The binder covered a largely helical surface of a SHOCT domain-containing protein from Lactobacillales, where nonpolar side chains lay among glutamates, lysines and amides.

Target sequence: MDTPTKQKIIDLRNEGVGYKRIATQLDVSINSVKSFCRSKGLTGNRTNWDAKQALEAAEVTQIKKSEMDYQLSKMMVDYLVSSGVISKREHKAAINRLLKVYEPIIGKLEAEHGK

The starting antibody Fv: VH: EVQLVQSGAEVKKPGESLKISCKGSGYNFEKYYIGWVRQMPGKGLEWMGYISPYKSEARYSEKFKVQVTISADKSISTAYLQWSSLKASDTAMYYCARIVRAGGLVNGFSVWGQGTLVTVSS VL: DIVMTQTPLSLSVTPGQPASISCRSSQSLVNSYGNNLLHWYLQKPGQSPQLLIYEASYEESGVPDRFSGSGSGTDFTLKISRVEAEDVGVYYCMQNLEAPFTFGQGTKVEIK

Predicted structure:
């Protein structure tokens, strides 16, 4: 492998990209990638810290969006009962259904990402 | 379907160690906090602390943080409450409960274990 | 710590009559979304506590319609429109706006 390709392998491994994806992206054999990475100490499950932080931030953003959707839906259901469009029984059922949908998503935020 | 099943009643002497358990089923255990609540004989409910099984991180009420250890083993869907040296004043009913705390979505302690009675006497 | 104060601490009710339990907090229980993080539990004799009302006014699934919650900020009320024999036990309010989470002292409800 030439020197520019070797540098690209180093960069991609430091970003946490797996051997198979590197081999495909650079059009080189996976065995060449593995052998080079072993010789440079780039083995194992390598994680780019900045990319990992960005993925975690994106997941937190998606969960906070679901939290907002839950709150808006709850406010709408509250409005429907206060305006007489739905009964108190229908309101209770709707709120409890919203909780069942959103609880697993939003609970994950607190358990996995909460402070 | 969601259940928390606690270990059985314990009779202990002062100075002994104890670890009681709370096993969750019917849901993804590591995605929810587990809290512990004490009820002394004839008394009300006291929150002791909680744990994230995902992070293995516990938070304690100030009253309890040197008294007990809260831990979890997510591989077996189990949370624990333990004492290194029991006192007679630790005689109480202990409950575990599942907690959802995320922004404005809070259902309190909606799922409770059956309780574990701990009796500490000489 | 947020102090939760229940009144009365004991209540004796004729079957079929209403009951009302008050809970006051030492500070507002409203979060950034405008939700009141105040919950009501019933502990029947010999049982674990069970959630009745969450976020001040929302009924938990399976809870009879005779239970209702109201209030906001620091003052909250649990009402039972017609007390039945199965409603005996100790009622607790609880806040989880901030740790340490705290309960009221409990209100014992019994039938006379």

Numbering runs sequentially along each chain. Binder residues are marked heavy or light, and all others belong to the target. Every structure and outcome here came from a computational prediction, not a measurement.

The first variant was heavy Y32W + heavy A102R. Heavy Y32 in CDR-H1 had rested against E103, and heavy A102 in CDR-H3 against I106 and E110. With both substitutions, the complex was predicted to hold about as well as before, so the start remained the baseline. The tryptophan also reached G107, and the arginine formed salt bridges with E67 and E110, but losses elsewhere, including a hydrogen bond to N96, may have offset these gains.

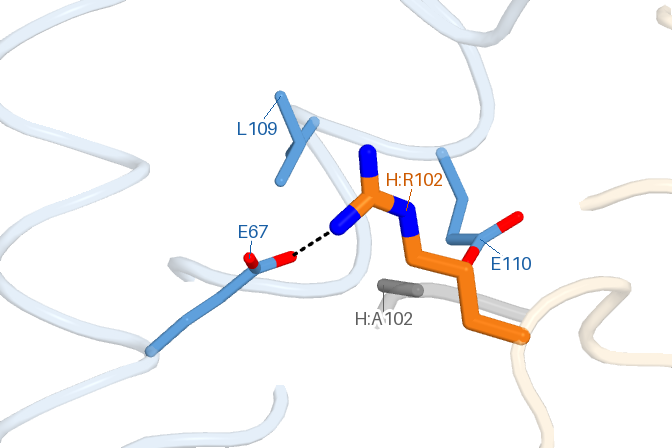
Heavy A102R beside target E67, L109 and E110, with the old side chain gray, the new one orange and target residues blue. These views use one predicted model apiece and draw its polar contacts as dashes; the text follows the consensus of the predictions, so the two can differ.

Next came heavy Y54W + light Y58K + light S61L. Heavy Y54 in CDR-H2 had touched E112. In CDR-L2, light Y58 had nestled against K74, D78, H91 and I95, hydrogen-bonding to D78, while light S61 grazed N96. Predicted binding fell far below the baseline, and no reliable pose emerged. Trading a well-seated ring for a positive charge beside K74 was one plausible cause.

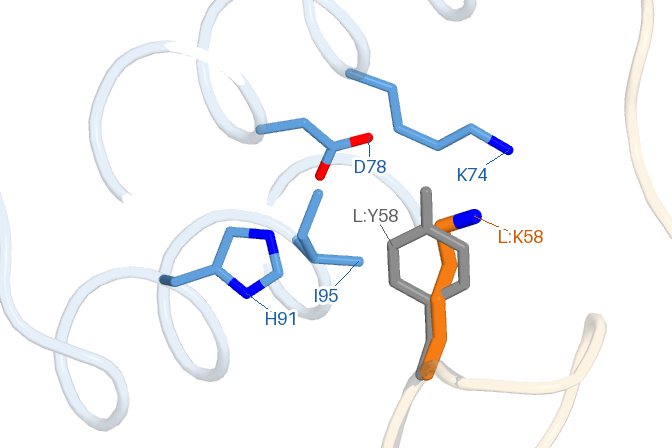
Light Y58K with target K74, D78, H91 and I95.

Heavy V100N replaced a CDR-H3 valine that leaned on E103. It likely left complex formation unaffected. The asparagine kept that contact and added a hydrogen bond to E103, perhaps only repaying the cost of pulling an amide out of water.

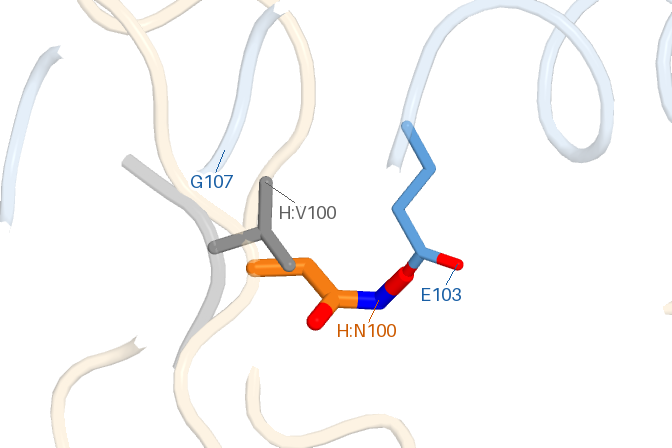
Heavy V100N near target E103 and G107.

Heavy V100L + heavy S110D + light E60D changed the same valine, a CDR-H3 serine with no lasting contact, and a CDR-L2 glutamate that brushed K92 and N96. Predicted affinity stayed about where it was. The leucine extended to L99, while heavy D110 put a negative charge near E103, so gain and penalty may have cancelled.

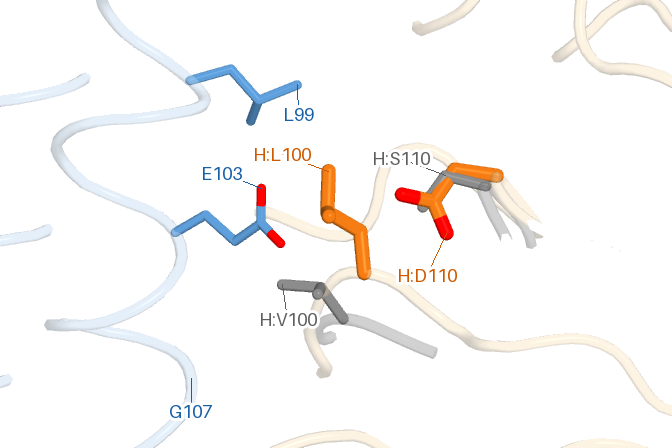
Heavy V100L and heavy S110D with target L99, E103 and G107.

Heavy E30L + heavy R101K + light Y33K altered two residues that skimmed A111 and E110, respectively, and a CDR-L1 tyrosine that lay against E67 and Q71, hydrogen-bonding to E67. One would expect this variant to bind far more weakly than the baseline. It could not be placed with confidence, but the lost tyrosine was the natural suspect, having been the most engaged.

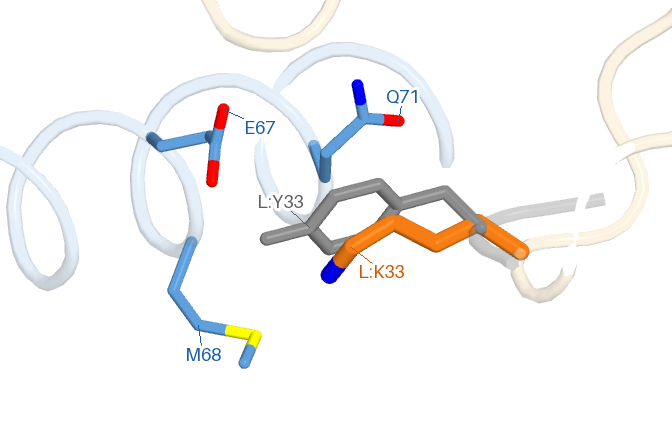
Light Y33K beside target E67, M68 and Q71.

Heavy Y54R + light Y58F removed the ring next to E112 and the hydroxyl that bonded to D78. Owing to this pair, the modelled complex weakened sharply, leaving no trustworthy pose. Phenylalanine retains the ring, so the D78 hydrogen bond may have mattered, although both variants that changed light Y58 also changed heavy Y54.

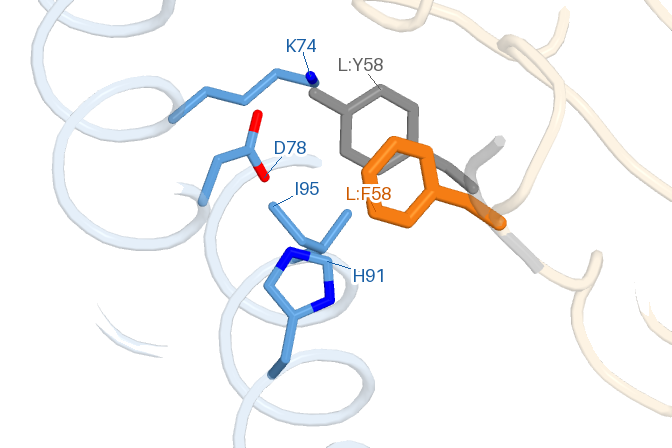
Light Y58F among target K74, D78, H91 and I95.

Heavy R101Y + light Y54S replaced the CDR-H3 arginine at the edge of E110 and a framework tyrosine that touched L99 and hydrogen-bonded to N96. The prediction placed it far below the baseline. The pose was too uncertain to read, but serine may have left L99 uncovered, or the new ring may have disturbed CDR-H3.

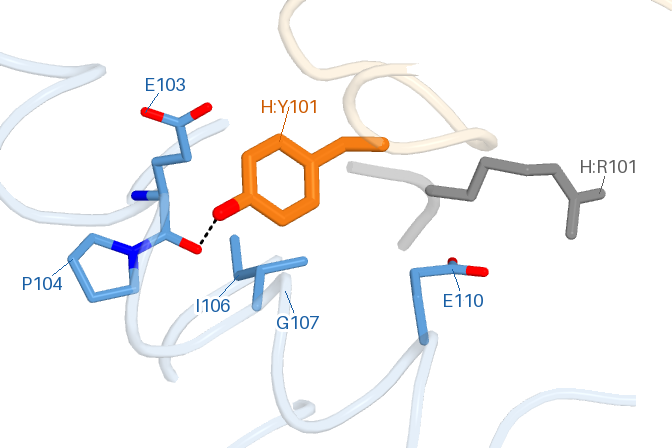
Heavy R101Y with target E103, P104, I106, G107 and E110.

In heavy E30I + heavy Y32F + light Y33H, the outgoing residues had respectively grazed A111, pressed on E103, and engaged E67 and Q71. The combination likely disfavored complex formation. Both CDR-H1 positions kept their contacts, and the histidine still hydrogen-bonded to E67 and touched Q71. Its smaller ring no longer lay against E67, which may explain the decline.

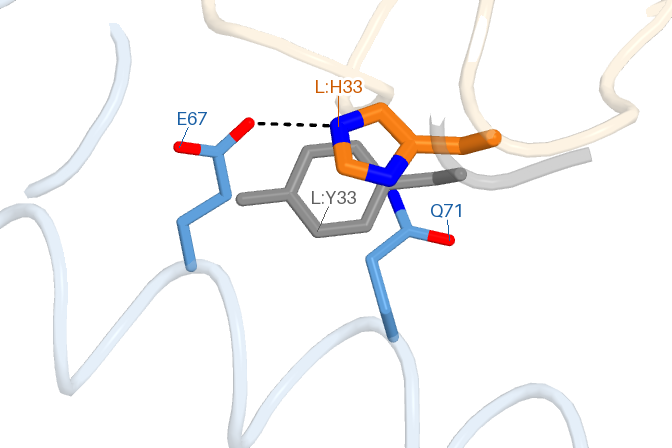
Light Y33H next to target E67 and Q71.

Heavy Y33L + light Y54N + light E60A followed. Heavy Y33 in CDR-H1 had contacted E110 and A111 and bonded to the E110 backbone, light Y54 had met N96 and L99, and light E60 had only brushed K92 and N96. Predicted affinity improved, and this variant became the baseline. The leucine still touched E110, while the asparagine scarcely reached L99. Elsewhere, heavy K55 met E112, heavy R59 bonded to the K115 backbone, and the heavy G104 backbone bonded to E67. The benefit may therefore have come from a resettled interface.

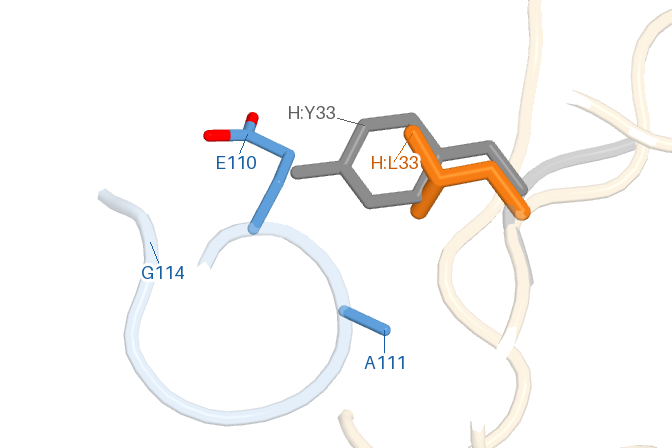
Heavy Y33L near target E110, A111 and G114.

Heavy K31Y + light N54Y exchanged a CDR-H1 lysine lying against K108 and restored tyrosine where asparagine hardly reached L99. One would expect this variant to bind much more tightly, and it became the new baseline. Heavy Y31 kept the K108 contact and hydrogen-bonded to E112, while light Y54 covered I95 and L99 and regained the N96 bond. Relief of lysine-lysine repulsion and better nonpolar burial could both have contributed.

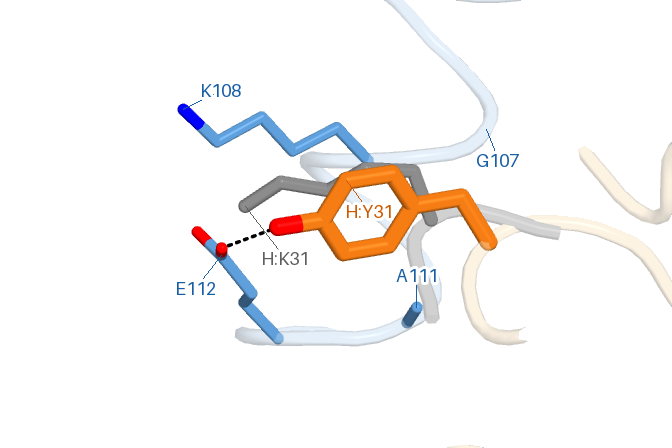
Heavy K31Y with target G107, K108, A111 and E112.

Heavy G104Q + light Y54E changed a CDR-H3 glycine whose backbone bonded to Q71, along with the tyrosine over I95, N96 and L99. Owing to these substitutions, the predicted complex weakened greatly. The glutamine engaged E67, the glutamate only skimmed L99, and other contacts with E103, L99 and N96 disappeared. A charge probably suited the nonpolar patch poorly, and the loop may have missed glycine's flexibility.

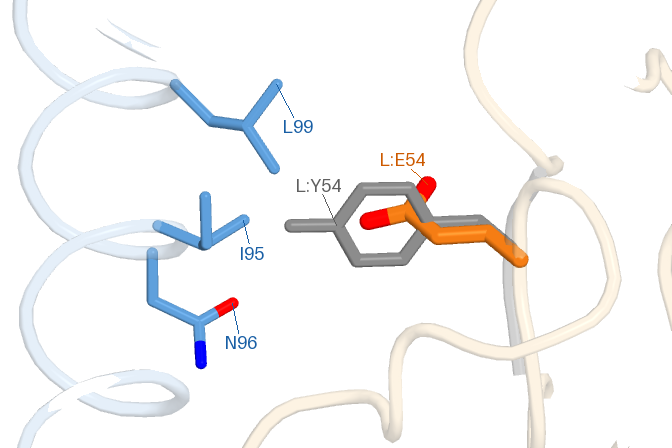
Light Y54E beside target I95, N96 and L99.

Heavy A102F alone enlarged the alanine facing I106 and E110. Its computed binding was level with the baseline. The ring touched the same residues, suggesting room for bulk but little reward for it.

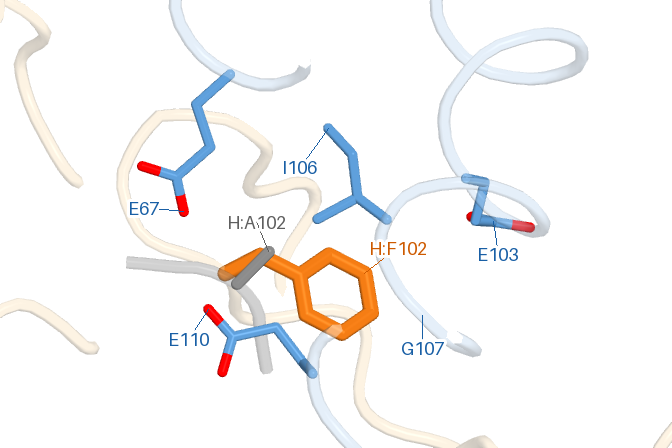
Heavy A102F with target E67, E103, I106, G107 and E110.

Heavy R101V + heavy A102F + light A60S combined that substitution with changes to an arginine grazing E110 and an alanine grazing K92 and N96. Together they likely made little difference to complex formation. The valine held no steady contact, the ring added G107 and the serine stayed peripheral, so the arginine appeared dispensable here.

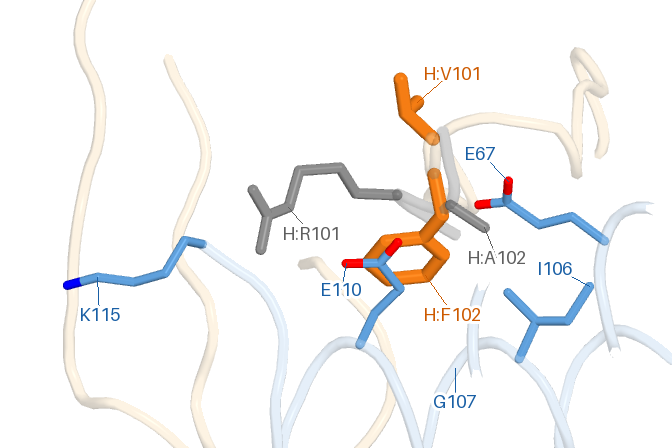
Heavy A102F and heavy R101V near target E67, I106, G107, E110 and K115.

Heavy A102F + light A60D again replaced the alanines by I106 and E110 and by K92 and N96. Modelled affinity was essentially unchanged. The aspartate remained on the fringe, while the ring now lay against L99, E103 and I106, perhaps because it had no strongly preferred seat.

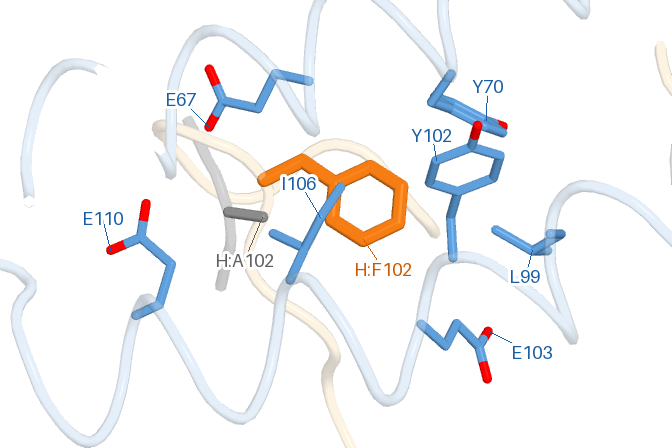
Heavy A102F among target E67, Y70, L99, Y102, E103, I106 and E110.

Heavy G103P replaced a CDR-H3 glycine whose backbone hydrogen-bonded to E67. One would expect this variant to bind more tightly, and it was carried forward. Proline gave up that bond and only brushed E67 and E110, while heavy K55 gained contact with A111. The contacts hardly explained the gain; proline may have stiffened the loop in a suitable shape.

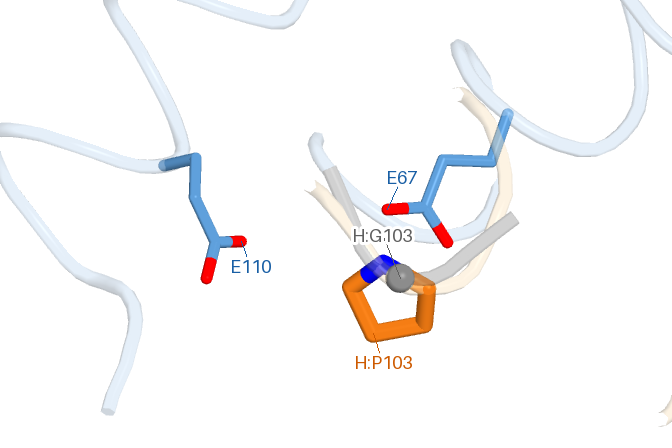
Heavy G103P beside target E67 and E110.

The best design thus differed from the start by heavy K31Y + heavy Y33L + heavy G103P + light E60A. It was predicted to bind far better, with a confidently modelled interface.

Its sequence: VH: EVQLVQSGAEVKKPGESLKISCKGSGYNFEYYLIGWVRQMPGKGLEWMGYISPYKSEARYSEKFKVQVTISADKSISTAYLQWSSLKASDTAMYYCARIVRAPGLVNGFSVWGQGTLVTVSS VL: DIVMTQTPLSLSVTPGQPASISCRSSQSLVNSYGNNLLHWYLQKPGQSPQLLIYEASYEASGVPDRFSGSGSGTDFTLKISRVEAEDVGVYYCMQNLEAPFTFGQGTKVEIK

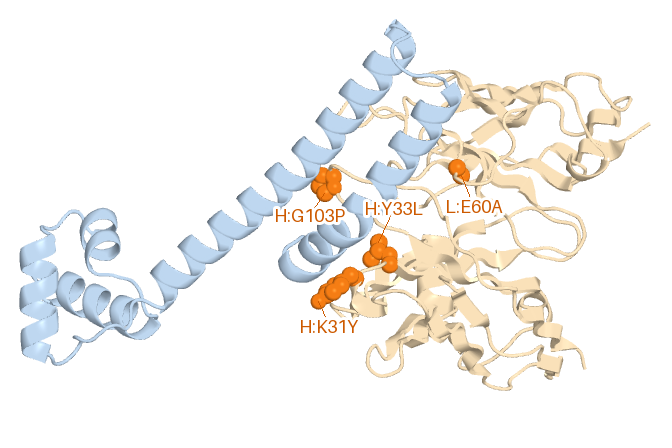
The whole final complex, with the target pale blue, the binder pale orange and side chains that differ from the start as orange spheres.

Against this target, the predictions favored a nonpolar anchor surrounded by polar partners. Heavy L105 sat against Y70, L99, Y102, E103 and I106, with heavy R98 and heavy N107 bonding to E103. Acidic side chains met the target's lysines: light E55 at K74, and light E59 and light D65 at K92. These positions were never varied, so their roles rested on the modelled structure alone.

Among the varied positions, the predictions favored tyrosines that could both cover a surface and form a hydrogen bond: light Y33 at E67, light Y54 at N96 and L99, light Y58 at D78, and heavy Y31 at E112. The best design also carried heavy L33, heavy Y54 and heavy G104, though only the benefit of heavy P103 was isolated. Extra bulk or new polar contacts at heavy 100 and heavy 102 brought no evident gain. The clearest thing to avoid was putting a charged residue in place of those light-chain tyrosines, as every combination that did so was predicted to bind far more weakly.